# A nanobody against a Csu type fimbrial protein

The surface this nanobody covers on its target, a Csu type fimbrial protein from Sphingomonas, combines strands bearing mostly small side chains, a loop rich in acidic residues, and the end of the chain.

Target sequence: MGVPNTSPWSLRVAVLTAMVGAATIAAPASAQTKTSTLDVGATVTKNCTVSASAIAFGGIDTTSTAARDGTGGISVTCTFGAGWSAAADKGQGADATVATRQMAGPNGDVLNYGLYKDDAHTVAWGDGTGETEEIADTGNGLAQPKPIYASIMPNQQTAHAGSYADQVTVTLTY

Starting binder sequence: DVQLQASGGGSVQAGGSLRLSCVASQNIFDAWAVGWYRQVPGSQRERVALILGDNIKYAGSVEGRFTISRDNAKNSIYLQMNNLKPEDSAVYYCRALNGDAYWGQGTQVTVSS

Predicted structure:
Amino acid sequence: MGVPNTSPWSLRVAVLTAMVGAATIAAPASAQTKTSTLDVGATVTKNCTVSASAIAFGGIDTTSTAARDGTGGISVTCTFGAGWSAAADKGQGADATVATRQMAGPNGDVLNYGLYKDDAHTVAWGDGTGETEEIADTGNGLAQPKPIYASIMPNQQTAHAGSYADQVTVTLTY
Amino acid sequence: DVQLQASGGGSVQAGGSLRLSCVASQNIFDAWAVGWYRQVPGSQRERVALILGDNIKYAGSVEGRFTISRDNAKNSIYLQMNNLKPEDSAVYYCRALNGDAYWGQGTQVTVSS
Repeated sequence: MGVPNTSPWSLRVAVLTAMVGAATIAAPASAQTKTSTLDVGATVTKNCTVSASAIAFGGIDTTSTAARDGTGGISVTCTFGAGWSAAADKGQGADATVATRQMAGPNGDVLNYGLYKDDAHTVAWGDGTGETEEIADTGNGLAQPKPIYASIMPNQQTAHAGSYADQVTVTLTY
Repeated sequence: DVQLQASGGGSVQAGGSLRLSCVASQNIFDAWAVGWYRQVPGSQRERVALILGDNIKYAGSVEGRFTISRDNAKNSIYLQMNNLKPEDSAVYYCRALNGDAYWGQGTQVTVSS
């Protein structure tokens, strides 16, 4: 039986079957197909985003000689294969540097603190100036969380009680 | 693990030129942040130049005089240093950064008056 409803071997010399008009459809060609092409295209452009989570040290005791640690992070989403670098500025402290930042408090008081790429506080996170280093990686198309480690320096016993804060601008290059 | 080998240091008189090279033991792709740093004894290490894809940054003290480049086919990073000044005397290090940081050995540059 051919591919279609009619078949070549059905056409015998002695048979004038009153094929119910179906014989006329037997000219068959097997199924015929026609094709055409549709061009479809797109362009993937390089794109990245960054977000940051807050660092909260909580309550601190400045009569202690110990440093106080905190943790936060950034999350970078970049197109697969795109290289990226995240720099941090010195923050808002008037005498801050990228290596030693300042939270502002009441009466013009400050608390000095650092931001680091590692939990041992050996690599300061910054903009590449001084001994600071940017955070960099290659995009994988998904969110890439990077922890940020922070420390309030010890021996700041003259800071008055109150709330201390800073804002650090993160700049992503890609 | 990536190993970096810096070379091309030497002595030169002020106004002269040098070209530093840094060869990696493996591919250093365009997505890697690569750069040159320098350190005078007793001072903090300073970033001189950074290249990441098409983005290039220079320290203000060297802008217009130094040019960073990379040749991915040779796993190499270069620093062309023109119009050298005595203040440019330092040990120069190359670095590749992508997640982890990889540092080259230093190469001494000495610029005499």

All structures and binding effects here are computational predictions, not experimental measurements. Numbering is sequential along each chain and follows no antibody scheme.

At the start, the binder's CDR2 lies against the target's Gly83–Ser85 strand and its terminal Thr173 and Tyr174. CDR3 follows target Glu133 to Thr138, where CDR1 also touches, while framework residues Gln44, Arg45 and Arg47 meet the acidic loop. Each mutant is made from, and compared with, the best design so far, called the parent.

## The CDRs against the target strands

Introduced into the parent, tyrosine in place of Leu52 and serine in place of Gly99 produce a large predicted loss in binding. In the parent, Leu52 of CDR2 rests on target Gly83, Trp84 and Ser85, and Gly99 of CDR3 hydrogen-bonds to target Ala136, backbone to backbone. The mutant cannot be placed reliably on the target, and either edit could be responsible.

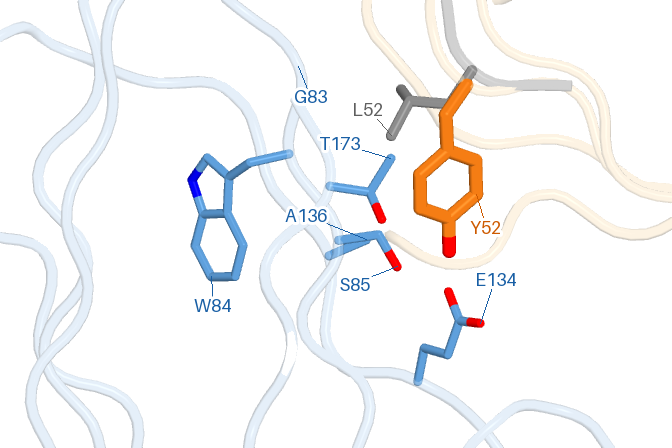
Tyrosine (orange) in place of Leu52 (gray), with the mutant laid onto the parent's pose near target Gly83, Trp84 and Ser85 (blue). These views use one predicted model apiece and draw its polar contacts as dashes; some don't hold up in repeat predictions, and the text doesn't count them.

With serine in place of Ala31, the binder is predicted to bind more tightly. This CDR1 alanine sits against target Thr138, whereas serine only grazes target Gly81 and Gly83. Such light contacts do not explain the gain. Ser31 is carried forward.

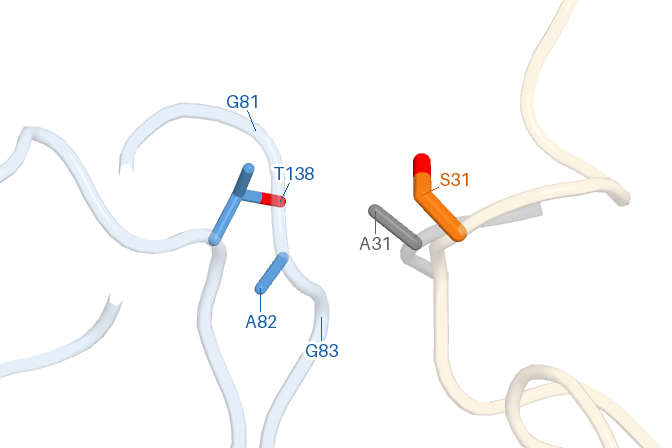
Serine in place of Ala31, beside target Gly81, Gly83 and Thr138.

One would expect the mutant with phenylalanine in place of Asn98 to bind far more weakly than the parent. Asn98 in CDR3 lies against target Asp137 and hydrogen-bonds to target Thr138. A phenyl ring is bulkier and has no polar group, which may be why no dependable binding position emerges. Asn98 stays.

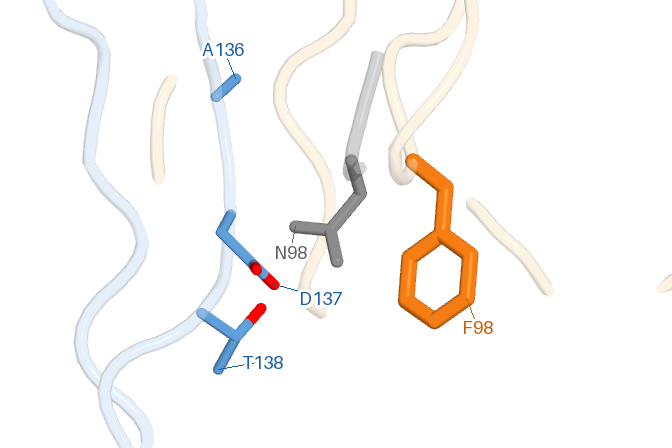
Phenylalanine in place of Asn98, with target Ala136, Asp137 and Thr138.

Valine in place of Ala101 produces a large computed loss in binding. The CDR3 alanine only brushes target Glu133, yet the mutant has no well-defined fit. So faint a contact explains little, although a branched side chain might disturb the shape of CDR3. The edit is dropped.

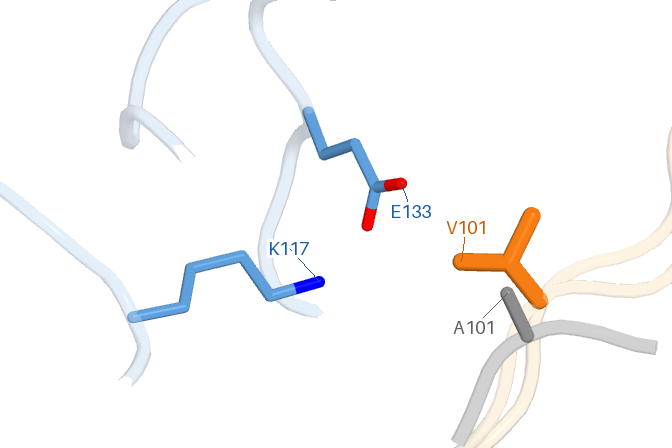
Valine in place of Ala101, near target Lys117 and Glu133.

With methionine in place of Leu52 and aspartate in place of Leu97, the binder is predicted to bind much more loosely. The parent's Leu52 covers target Gly83–Ser85 and Thr173, and its Leu97 leans on target Glu133 and Ala136. The mutant's placement is uncertain. Aspartate could be repelled by the acidic loop, but its effect cannot be separated from that of methionine. Both leucines stay.

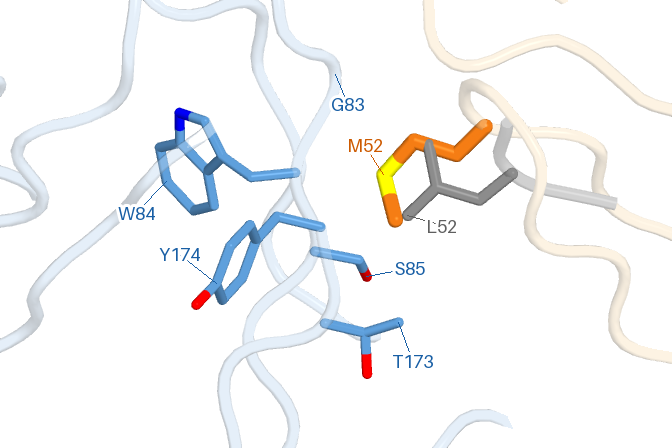
Methionine in place of Leu52, with target Gly83–Ser85 and Thr173.

## CDR3 and the acidic residues

One would expect the mutant with arginine in place of Gly99 to bind more tightly than the parent. The backbone hydrogen bond to target Ala136 gives way to packing and a salt bridge with target Asp137, and binder Arg95 gains a salt bridge to target Glu134. These charge pairs plausibly outweigh the nearness of Arg99 to the target's positive Lys146. This mutant becomes the parent.

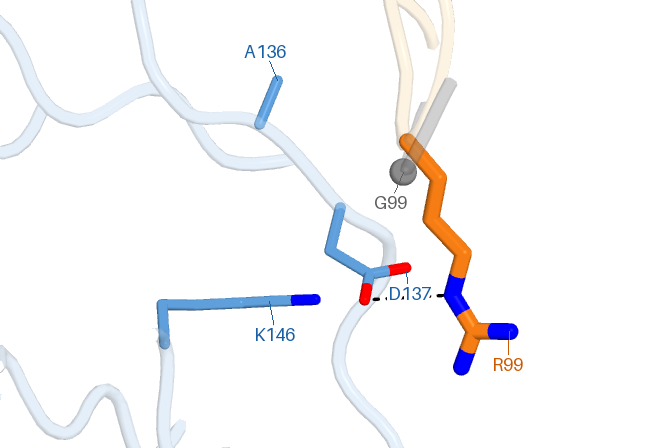
Arginine in place of Gly99, with target Ala136, Asp137 and Lys146.

Introduced together, aspartate in place of Asn55 and leucine in place of Arg99 produce a large predicted loss in binding. Asn55 of CDR2 contacts target Thr173 and hydrogen-bonds to the backbone of target Tyr174. An aspartate side chain cannot donate a hydrogen bond, and leucine cannot form a salt bridge with target Asp137. Either change might account for the lack of a convincing complex, and neither is kept.

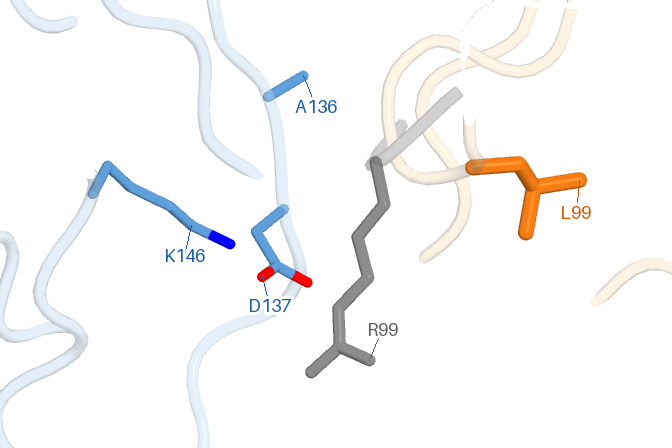
Leucine in place of Arg99, near target Asp137 and Lys146.

With glutamine in place of Ser31 and arginine in place of Leu97, the binder is expected to bind far more loosely. Ser31 skims target Gly81 and Gly83, while Leu97 rests against target Glu133, Glu134 and Ala136. Arginine might seem suited to those glutamates, but the mutant finds no reliable position. Either longer side chain may crowd the interface, and the parent stands.

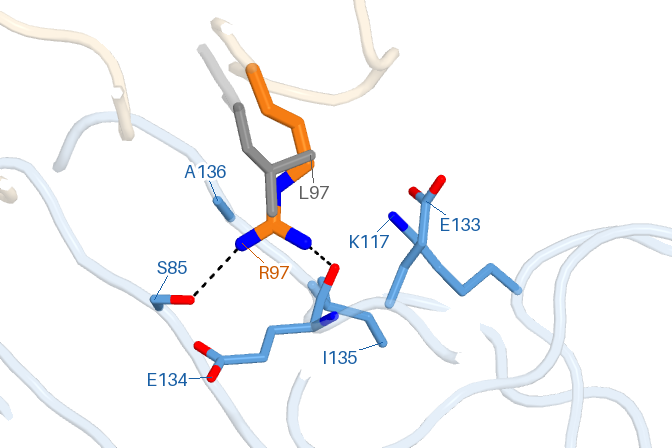
Arginine in place of Leu97, with target Lys117, Glu133, Glu134 and Ala136.

One would expect the mutant with serine in place of Leu52 and histidine in place of Arg99 to bind much more weakly. Serine offers less surface to the target's Gly83–Ser85 strand, and histidine, mostly uncharged, is a poorer partner for target Asp137. With paired edits and no trustworthy bound structure, the cause remains open. Both edits are discarded.

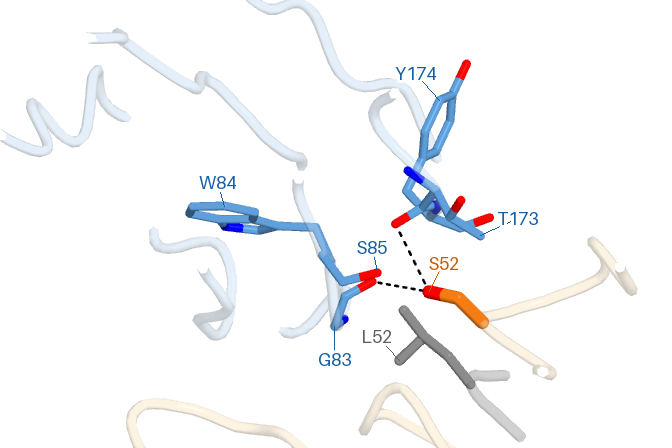
Serine in place of Leu52, with target Gly83–Ser85 and Thr173.

Glycine in place of Arg95 produces a large modelled loss in binding. The salt bridge to target Glu134 disappears, and glycine makes no lasting contact. Binder Arg45 also loses its hydrogen bond to target Glu131, and Leu97 its packing against target Glu133, although Arg99 gains a backbone hydrogen bond to target Ala136. Arg95 appears to steady its neighbours on the acidic loop, and it is retained.

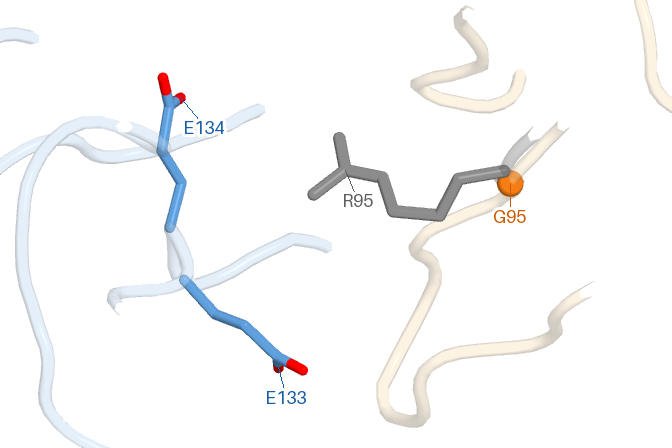
Glycine in place of Arg95, with target Glu133 and Glu134.

## Around target Thr138

With tryptophan in place of Asn98, the binder is predicted to bind much more loosely. Tryptophan keeps the contact with target Asp137 and a hydrogen bond to target Thr138, but the whole binder shifts. Framework Gln44 and Arg45 lose their contacts with target Glu131, and Arg47 its hydrogen bond to the backbone of target Asp127. As with phenylalanine, bulk may be the problem, here at a cost to distant contacts. The parent is unchanged.

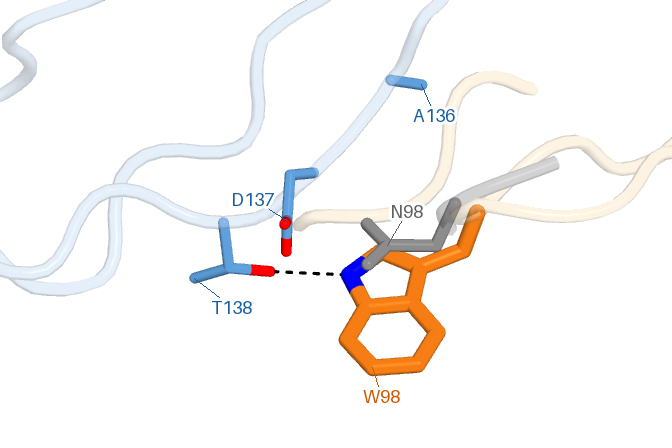
Tryptophan in place of Asn98, beside target Asp137 and Thr138.

One would expect the mutant with glycine in place of Ser31 to bind far more weakly. Glycine lightly touches target Gly83, as serine does, along with target Asp137 and Thr138. Binder Gln44 and Arg45 again release target Glu131, and Arg45 instead bonds to the backbone of target Gly130. A more flexible CDR1 might allow this rearrangement, but the local contacts do not explain it. Ser31 stays.

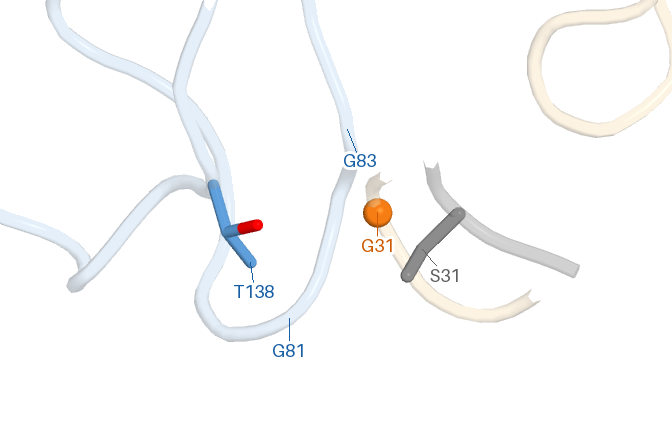
Glycine in place of Ser31, with target Gly81, Gly83 and Thr138.

## The target's Gly83–Ser85 strand and C-terminus

Introduced into the parent, asparagine in place of Ala33 and asparagine in place of Gly53 produce a predicted gain in binding. Neither original residue touches the target consistently. Asn33 in CDR1 now hydrogen-bonds to target Ser85 and Glu134, while Asn53 in CDR2 bonds to the backbone of target Gly83 and lies against target Tyr174. Both amides seem to reach available polar groups, though neither can be credited alone. Both are carried forward.

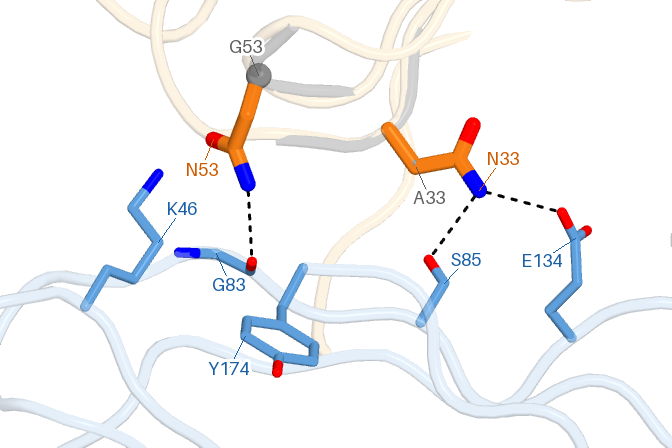
Asparagines in place of Ala33 and Gly53, with target Gly83, Ser85, Glu134 and Tyr174.

With phenylalanine in place of Leu52, the binder is predicted to bind far more loosely. The ring covers the same target residues as leucine, but binder Asn53 loses its bond to target Gly83, and Asn55 its hold on target Thr173 and Tyr174. The larger side chain may lift the rest of CDR2 from the surface. The edit is dropped.

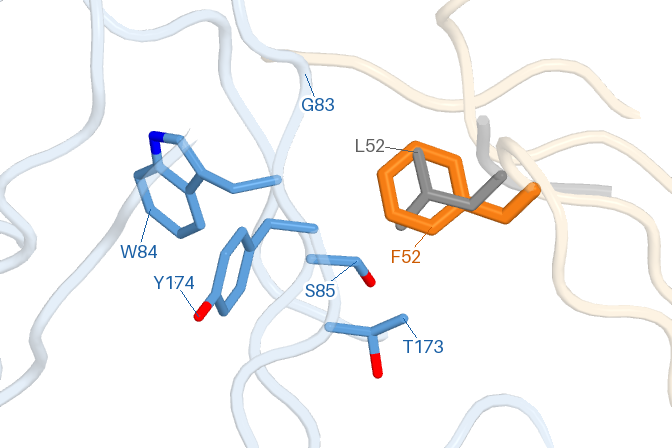
Phenylalanine in place of Leu52, with target Gly83–Ser85, Thr173 and Tyr174.

One would expect the mutant with glutamate in place of Leu52 to bind much more weakly. Glutamate keeps only the contact with target Thr173, giving up the strand. Binder Asn33 loses its bond to target Ser85, and Gln44 and Arg45 lose target Glu131. A charged group seems ill-suited to this close-packed spot, and Leu52 stays.

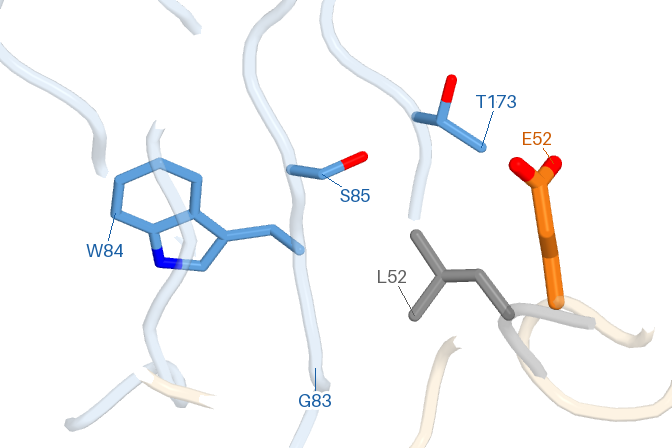
Glutamate in place of Leu52, with target Gly83–Ser85 and Thr173.

## The interface as a whole

The best design carries Ser31, Asn33, Asn53 and Arg99. It is predicted to bind far better than the starting binder, and its interface is modelled with confidence.

Final binder sequence: DVQLQASGGGSVQAGGSLRLSCVASQNIFDSWNVGWYRQVPGSQRERVALILNDNIKYAGSVEGRFTISRDNAKNSIYLQMNNLKPEDSAVYYCRALNRDAYWGQGTQVTVSS

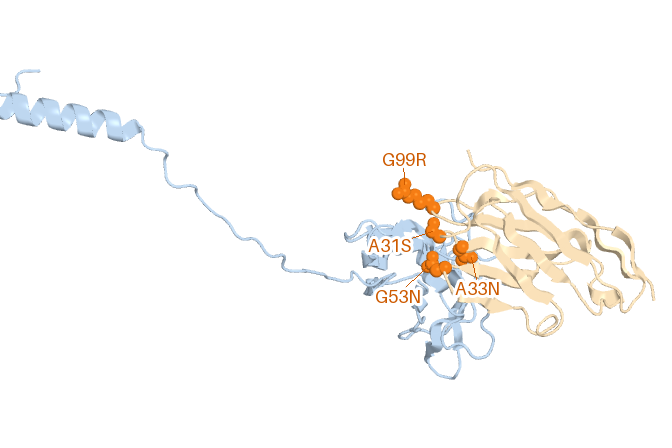
The final complex, with the target pale blue, the binder pale orange and side chains that differ from the start as orange spheres.

The predictions favor well-placed positive charge: binder Arg47 and Arg95 pair with target Glu134, and Arg99 with target Asp137. They favor leucine at binder position 52, where a medium-sized hydrophobic side chain lies on the target's Gly83–Ser85 strand. Binder Leu97 rests against target Glu133, Glu134 and Ala136, though it is never varied alone.

Around these, the predictions favor compact polar side chains on the binder: serine at 31 and hydrogen-bonding asparagines at 33, 53, 55 and 98, with only the last of these asparagines varied by itself.

The binder edits to avoid are aromatic rings at 52 or 98, glutamate at 52, glycine at 31 or 95, and valine at 101. Several mutants with weaker predicted binding also lose the contacts of framework Gln44 and Arg45 with target Glu131, so an edit should suit its own site while leaving the framework seated on the acidic loop.